# Swaps in a minibinder against a DUF1033 family protein

The target is a DUF1033 family protein from Planococcaceae.

Target sequence: MFEIIYMKADYEPWWMFEDWEELIRTRKTFEDMQEATAYLNGLLEELRSKHQHEKTKKNCFYAFWSEDEKSFCEGCDEDLQLYHGVILMQAGVPTPYDSKGIE

Starting binder sequence: NNSALSPANRLAVQLALLRTGTRYGKKLGVSDEFEEYAEKLFEIINANPGISINQVEQAILDLIAEAAKEGKPKVKIILEKMLQRLKKLKKKIQ

Here is the predicted structure of the unmutated complex.
């Protein structure tokens, strides 16, 4: 059971702070890893086409952002960078993508 | 000081520390090195749901010592800025 999580937050997806599940925008579930990977790659290409910057961690966390997309933080009295986050999960756990098993 | 942080205060502490560290990591050109230490810090916090603010302070102090031992003076500076930020938060939380 694989999941592709799309989230928007004022921090990168790999931190998974206490509120991270509240920030999920889309959750797509697959039984087949090849289907999950095809969906993931399509999502990543879409985000890559829209945003100036990207970063990946552990082959299961992806962050995309544009410098002008920010959110005002009252508590810190400043604008915070917004991130489009993507997470590849298996059985509810972030799981590194293993390209050796997939063409 | 010795009592468990509330869930709201714990999140506020984590966000403030990450934001401070990220800002200085960019300024000093060592964002990737800082992130390795940030991962260690947040793993310590996440592993202890009952963590107190004094225990967060000690975790930062331990990482400062580690950065010094590993010869990473820019990361040490960043962790010291985060410690300063935490001490200000400690006064507000009390």
């Amino acid at each position: 059971m694989f999941e592709i999580i799309y989230m928007k937050a004022d921090y990168e997806p790999w931190w998974m702070f206490e509120d991270w599940e509240e920030l999920i925008r889309t959750r797509k579930t697959f039984e087949d890893m090849q289907e999950a990977t095809a969906y993931l790659n399509g999502l990543l290409e879409e985000l890559r086409s829209k945003h100036q910057h990207e970063k990946t961690k552990k082959n299961c966390f992806y962050a995309f952002w544009s410098e002008d997309e920010k959110s005002f933080c009252e508590g810190c009295d400043e604008d915070l960078q917004l991130y489009h986050g993507v997470i590849l999960m298996q059985a509810g756990v972030p799981t590194p993508y293993d390209s050796k098993g997939i063409e | 000081n010795n009592s468990a942080l509330s869930p709201a205060n714990r999140l506020a502490v984590q966000l403030a520390l990450l934001r401070t560290g990220t800002r200085y990591g960019k300024k000093l050109g060592v964002s990737d090195e800082f992130e390795e230490y940030a991962e260690k810090l947040f793993e310590i916090i996440n592993a202890n749901p009952g963590i107190s603010i004094n225990q967060v302070e000690q975790a930062i102090l331990d990482l400062i010592a580690e950065a010094a031992k590993e010869g990473k003076p820019k990361v040490k500076i960043i962790l010291e800025k985060m410690l300063q930020r935490l001490k200000k938060l400690k006064k507000k939380i009390q």

Every structure and every effect on binding described here comes from computation, not experiment.

1. E35R and E39R reverse two charges on binder helix 2. E35 forms salt bridges with target K55 and K57, while E39 pairs with K57 and rests on target W15. The double swap is predicted to reduce affinity sharply. No reliable bound arrangement emerges, plausibly because the arginines repel the target's lysines.

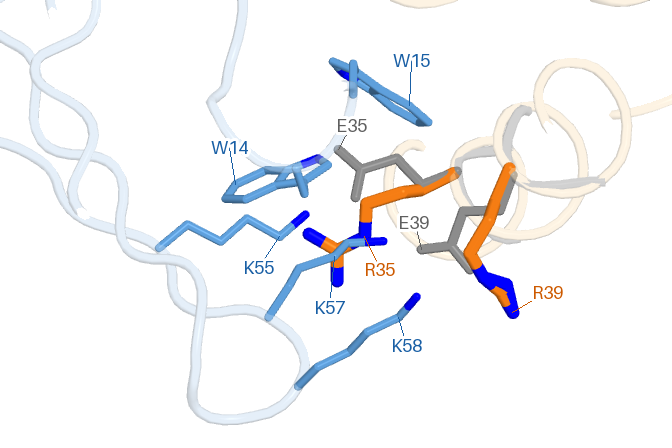
E35R and E39R laid onto the earlier pose near target W15, K55 and K57, with old side chains gray, new ones orange and target residues blue. These views use one predicted model apiece and draw its polar contacts as dashes; the discussion ignores those that don't recur across predictions.

2. Q14F and R19M alter helix 1, where Q14 touches target F17, and R19 pairs with target D10 and lies against L80. With both swaps, the complex is expected to be less stable. The binder shifts: F14 meets target W15, M19 meets target E78 and L80, and binder L15 and L18 leave F17. Either that departure or the lost salt bridge could be responsible.

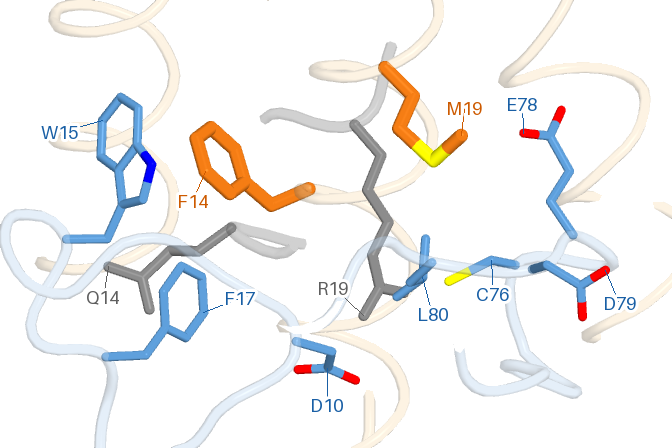
Q14F and R19M with target D10, W15, F17, E78 and L80.

3. L18M replaces a helix 1 leucine seated against target W15 and F17. The model suggests that this loosens binding relative to the working design. Methionine touches the same two rings, so the contacts do not explain the loss, though its greater flexibility may carry a cost.

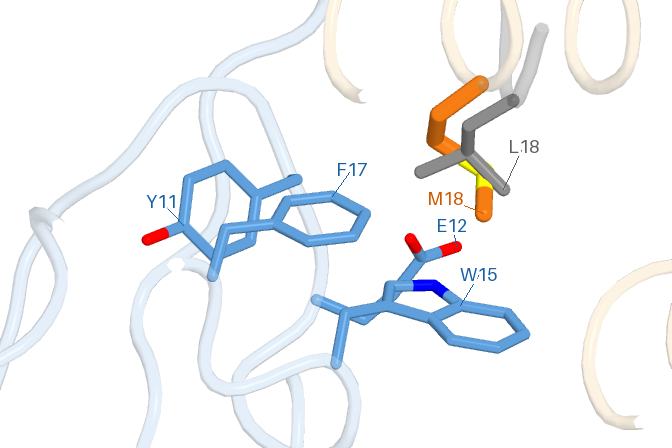
L18M beside target W15 and F17.

4. F42K puts lysine on helix 2, where phenylalanine meets target W15 and F17. Predicted binding deteriorates greatly. The variant cannot be placed with confidence, and a likely reason is the cost of burying a charge against this aromatic patch.

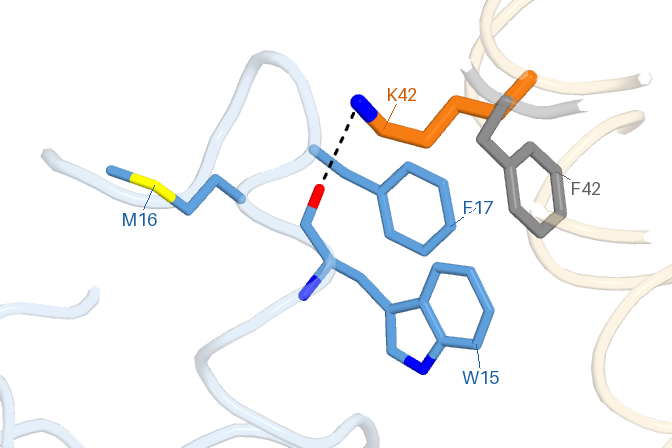
F42K with target W15, M16 and F17.

5. F42Q changes the same neighbor of target W15 and F17, while L89E changes a helix 4 residue with no consistent target contact. Together they are computed to be roughly neutral for affinity, and neither is kept. Q42 still touches both rings and hydrogen-bonds to the W15 backbone, while binder E35 gains a hydrogen bond to target W14. These bonds may offset the loss of the phenyl ring.

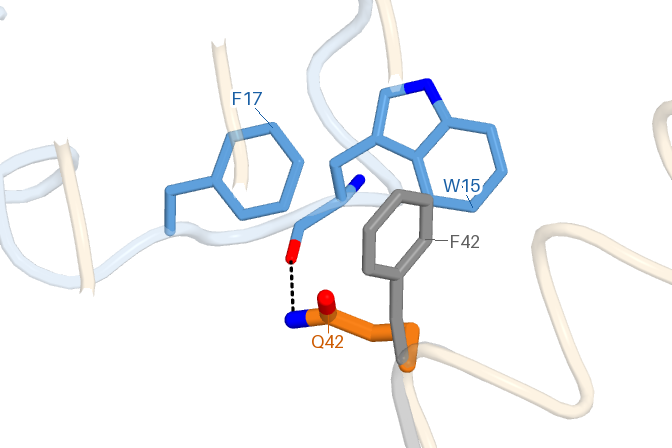
F42Q beside target W15 and F17.

6. R23H shortens a helix 1 side chain that only grazes target E78. If the binder takes this swap, the modeled complex becomes less stable. H23 makes no lasting contact. Weaker attraction to the acidic target surface is possible, but so faint an original contact explains little.

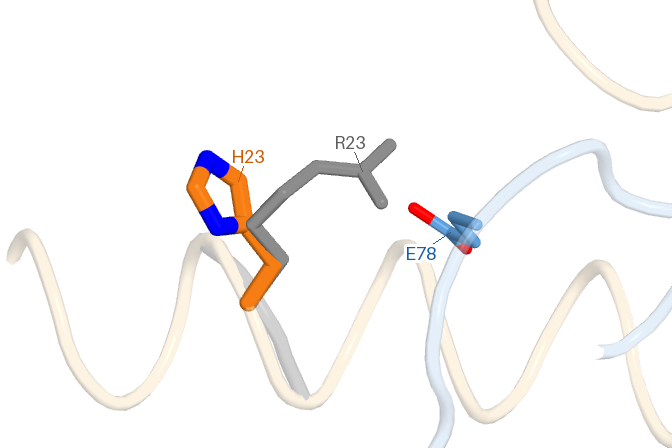
R23H near target E78.

7. L18S on helix 1 and F42L on helix 2 shrink two residues that both lean on target W15 and F17. Modeling points to much looser binding than in the working design. No dependable pose is found, perhaps because too little remains to cover the rings, although this variant cannot apportion the loss between the swaps.

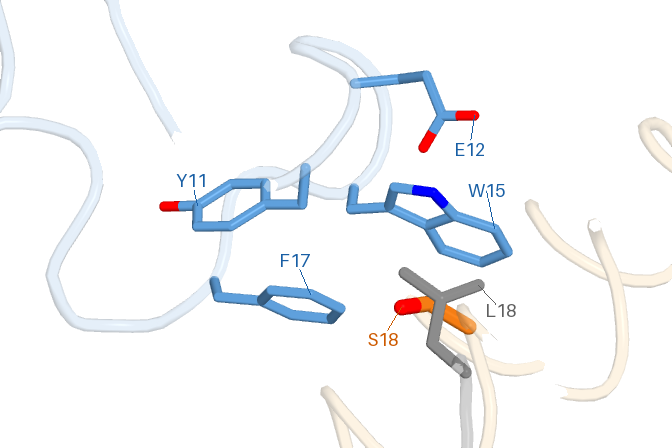
L18S with target Y11, E12, W15 and F17.

8. L11F enlarges a helix 1 residue touching target F17 and D19, and E35D shortens the helix 2 partner of target K55 and K57. Computed binding weakens. F11 keeps the leucine's neighbors, while D35 touches target W15 and bridges only to K57. Binder R19 also trades target D10 for E12 and Y83. With so much changing, the cause is uncertain.

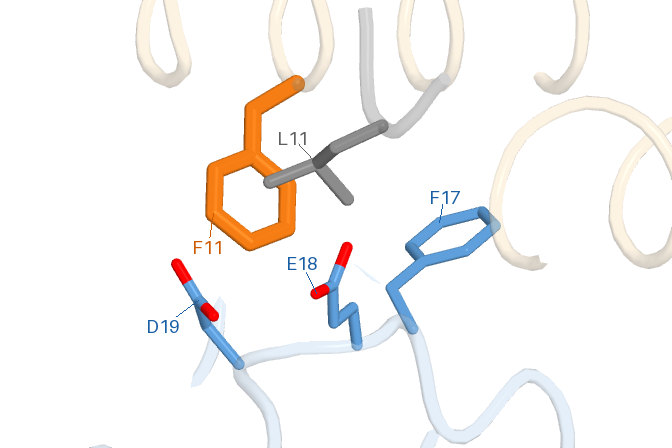
L11F with target F17, E18 and D19.

9. E35M removes a helix 2 charge that pairs with target K55 and K57 but also lies near the like-charged target E12. The swap is predicted to leave affinity about the same and is not carried forward. M35 settles against target W15. Nonpolar contact and relief from repulsion may balance the lost salt bridges.

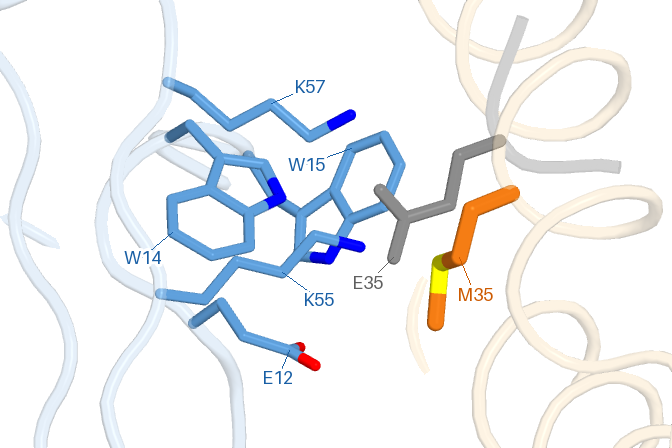
E35M among target E12, W15, K55 and K57.

10. D32E and E35V change two helix 2 acids, both paired with target K55, and E35 also with K57. Given these swaps, the complex is expected to be far less stable. Its geometry is too uncertain to assign contacts. Since E35M is tolerated, lost charge alone is an unlikely cause; valine's poor fit in helices or the longer acid at position 32 may contribute.

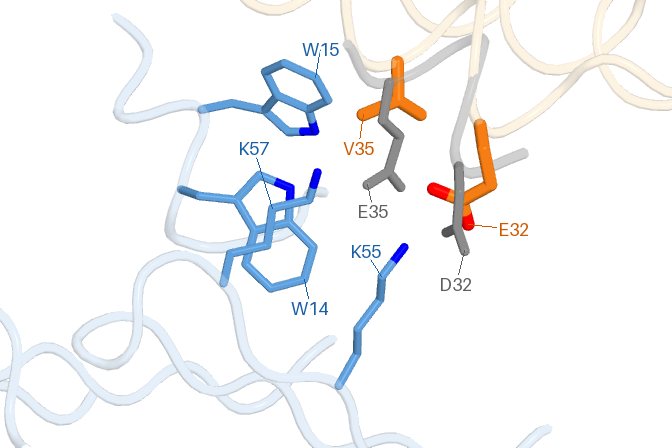
D32E and E35V near target W15, K55 and K57.

11. S31T on helix 2 and I78V on helix 4 are conservative swaps at positions without regular target contact. The modeled complex suggests tighter binding, and both enter the working design. Neither new residue engages the target, so contacts do not account for the gain. A subtle adjustment within the binder's fold is possible, from either swap or both.

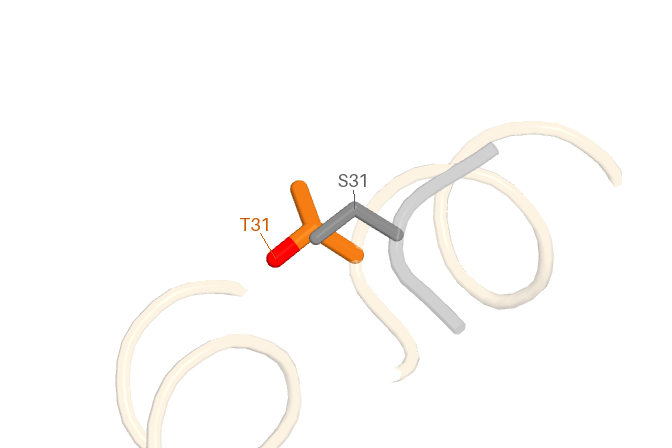
S31T, with no target residue close enough to be drawn.

12. A38V adds bulk on helix 2, where alanine sits against target W15. Relative to the updated working design, predicted binding declines. V38 still touches W15 and finds no new partner. Its branched side chain may crowd the ring or strain the helix.

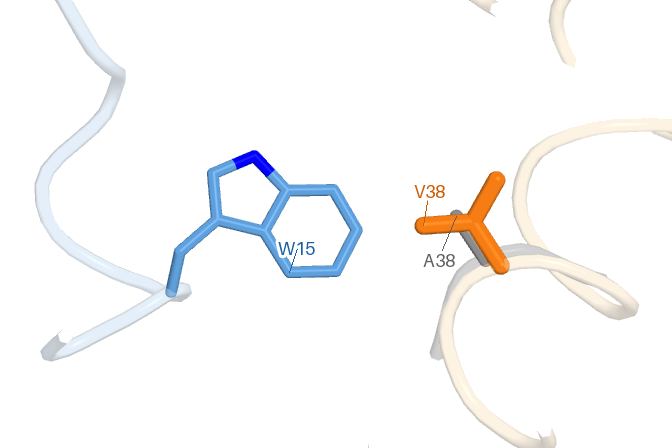
A38V beside target W15.

13. F42L, now alone, replaces the helix 2 ring adjoining target W15 and F17. This variant is computed to have much lower affinity, and it yields no trustworthy pose. Hydrophobicity alone seems insufficient here. Phenylalanine and glutamine both end in flat groups, which may fit the target's rings better than leucine or lysine does.

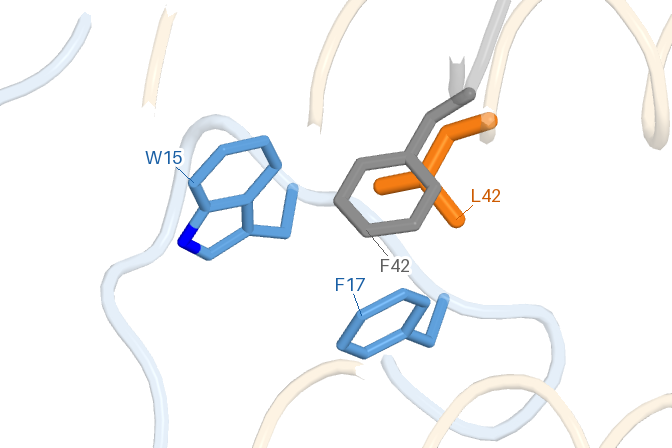
F42L with target W15 and F17.

14. L15K introduces a charge on helix 1, where leucine contacts target Y11 and F17. With lysine there, the complex is predicted to be far more stable, and the swap joins the working design. K15 keeps both contacts, reaches target C76 and L80, and forms a salt bridge with target D10. Binder A12, A16 and R19 gain target G75, C76 and E12 respectively, while binder D32 and E39 lose their salt bridges. Lysine probably suits the site because its hydrocarbon stem preserves packing while its tip reaches an acid.

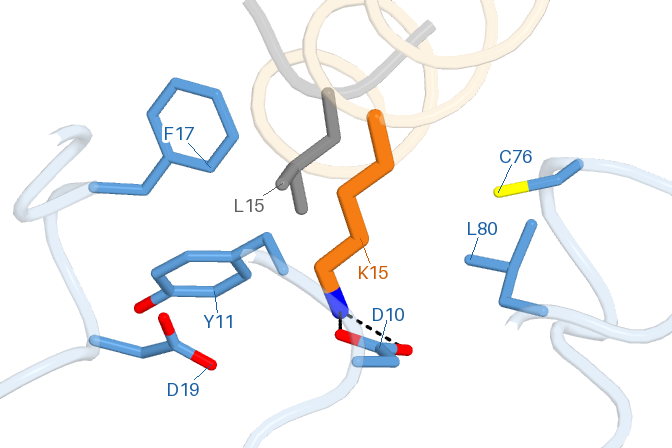
L15K among target D10, Y11, F17, C76 and L80.

15. Q14K places another lysine on helix 1, replacing a glutamine that lies on target F17. The model indicates looser binding than in the working design. K14 retains F17 and pairs with target E18, but binder K15 switches from target D10 to D19, and binder A12 leaves target G75. Although binder R19 and D32 recover their earlier salt bridges, disturbing K15 may cost more than these pairings return.

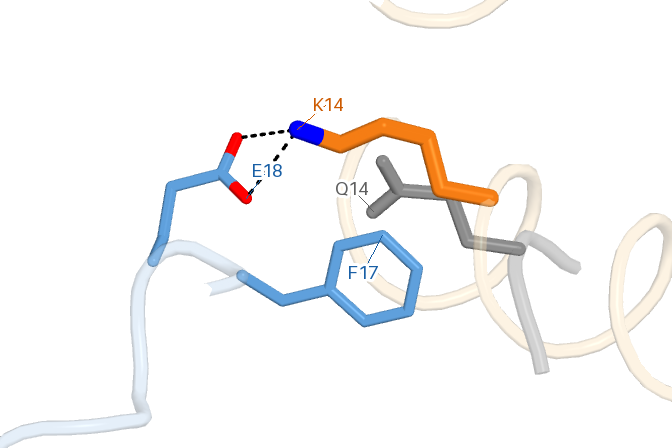
Q14K beside target F17 and E18.

16. K15E reverses the charge of the helix 1 residue that pairs with target D10 and nestles among Y11, F17, C76 and L80. Modeled binding falls steeply. No convincing placement is found, consistent with repulsion between the new glutamate and target D10 and nearby D19.

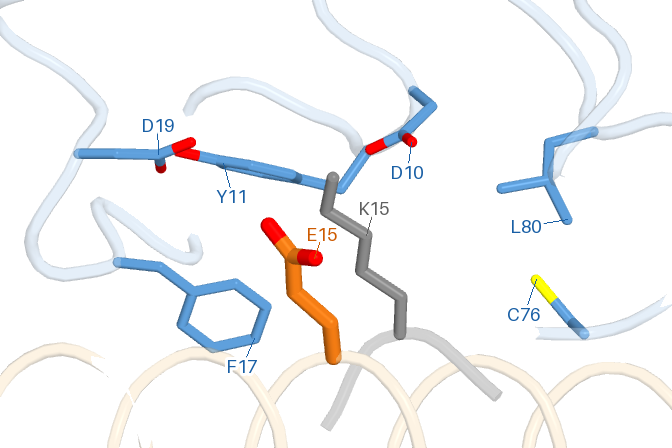
K15E with target D10, Y11, F17 and D19.

17. K15V substitutes a short nonpolar side chain for that same lysine, the partner of target D10. The predicted result is a large loss of affinity. V15 still touches target F17, C76 and L80 but misses D10 and Y11. Taken with leucine and glutamate, this suggests that the position rewards both reach and positive charge.

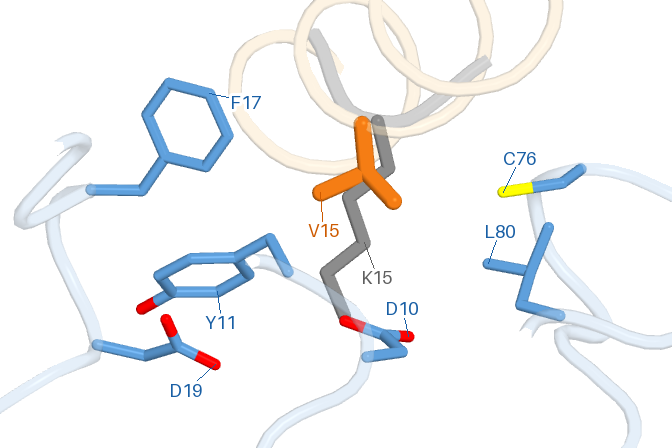
K15V with target D10, Y11, F17, C76 and L80.

18. K92I replaces a helix 4 lysine that hydrogen-bonds to the backbone of target E74. Once the binder carries it, the complex is expected to be much less stable. I92 has no persistent contact with the target. Its side chain cannot donate a hydrogen bond, so this end of the binder probably loses an anchor.

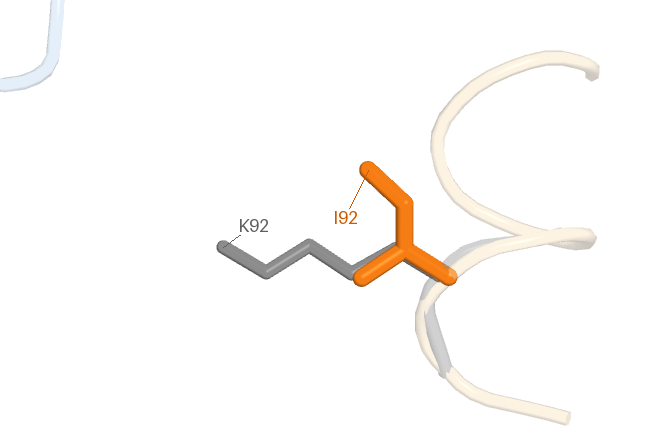
K92I, with the old binder laid onto the new pose and no target residue close enough to be drawn.

19. R85E reverses a helix 4 charge that pairs with target E78 and hydrogen-bonds to the backbone of target C76. The modeled complex suggests far looser binding. E85 holds neither partner. Binder R19 takes up C76 and E78, while binder K15 loses packing against target D10 and L80. Repulsion from E78 may unsettle both helix 4 and the neighboring helix 1 contacts.

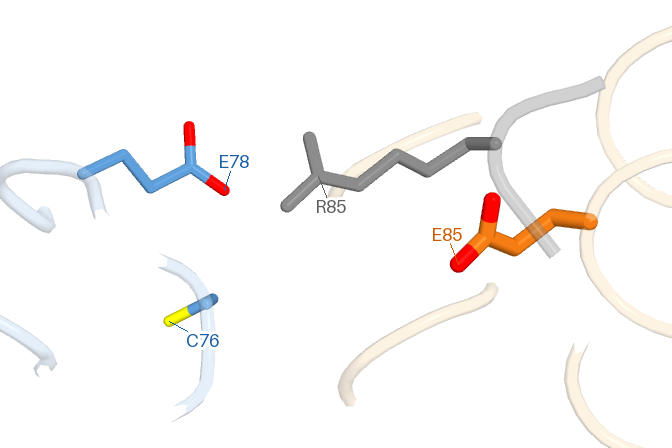
R85E near target C76 and E78.

The best design overall is variant 14, which carries L15K, S31T and I78V. It has a confidently modeled interface and is predicted to bind far better than the starting binder.

Final binder sequence: NNSALSPANRLAVQKALLRTGTRYGKKLGVTDEFEEYAEKLFEIINANPGISINQVEQAILDLIAEAAKEGKPKVKIVLEKMLQRLKKLKKKIQ

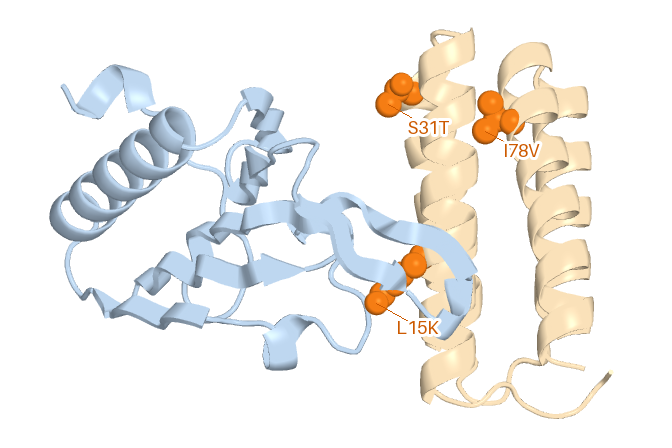
The final complex, with the target pale blue, the binder pale orange and the side chains changed by L15K, S31T and I78V as orange spheres.

The predictions favor a binder that covers target W15 and F17 with closely fitted side chains: leucine at binder position 18, a small alanine at 38 and phenylalanine at 42, with L11 and Q14 alongside. Glutamine at 42 appears tolerable, though it is seen only together with L89E. Around that patch, the models favor long, positively charged binder residues at particular sites: K15 reaching target D10, R85 meeting target E78 and the C76 backbone, and K92 meeting the target's E74 backbone. The salt bridges from helix 2 to target K55 and K57 look more negotiable, since methionine serves about as well as glutamate at binder position 35.

On the binder, the predictions argue against an acid at 15 or 85, a short nonpolar residue at 15 or 92, lysine or leucine at 42, valine at 38, and arginines at both 35 and 39. They also prefer keeping R23, despite its marginal contact. Positive charge needs the proper position: lysine at 14 gains a salt bridge yet lowers predicted affinity, apparently by disturbing its neighbor at 15.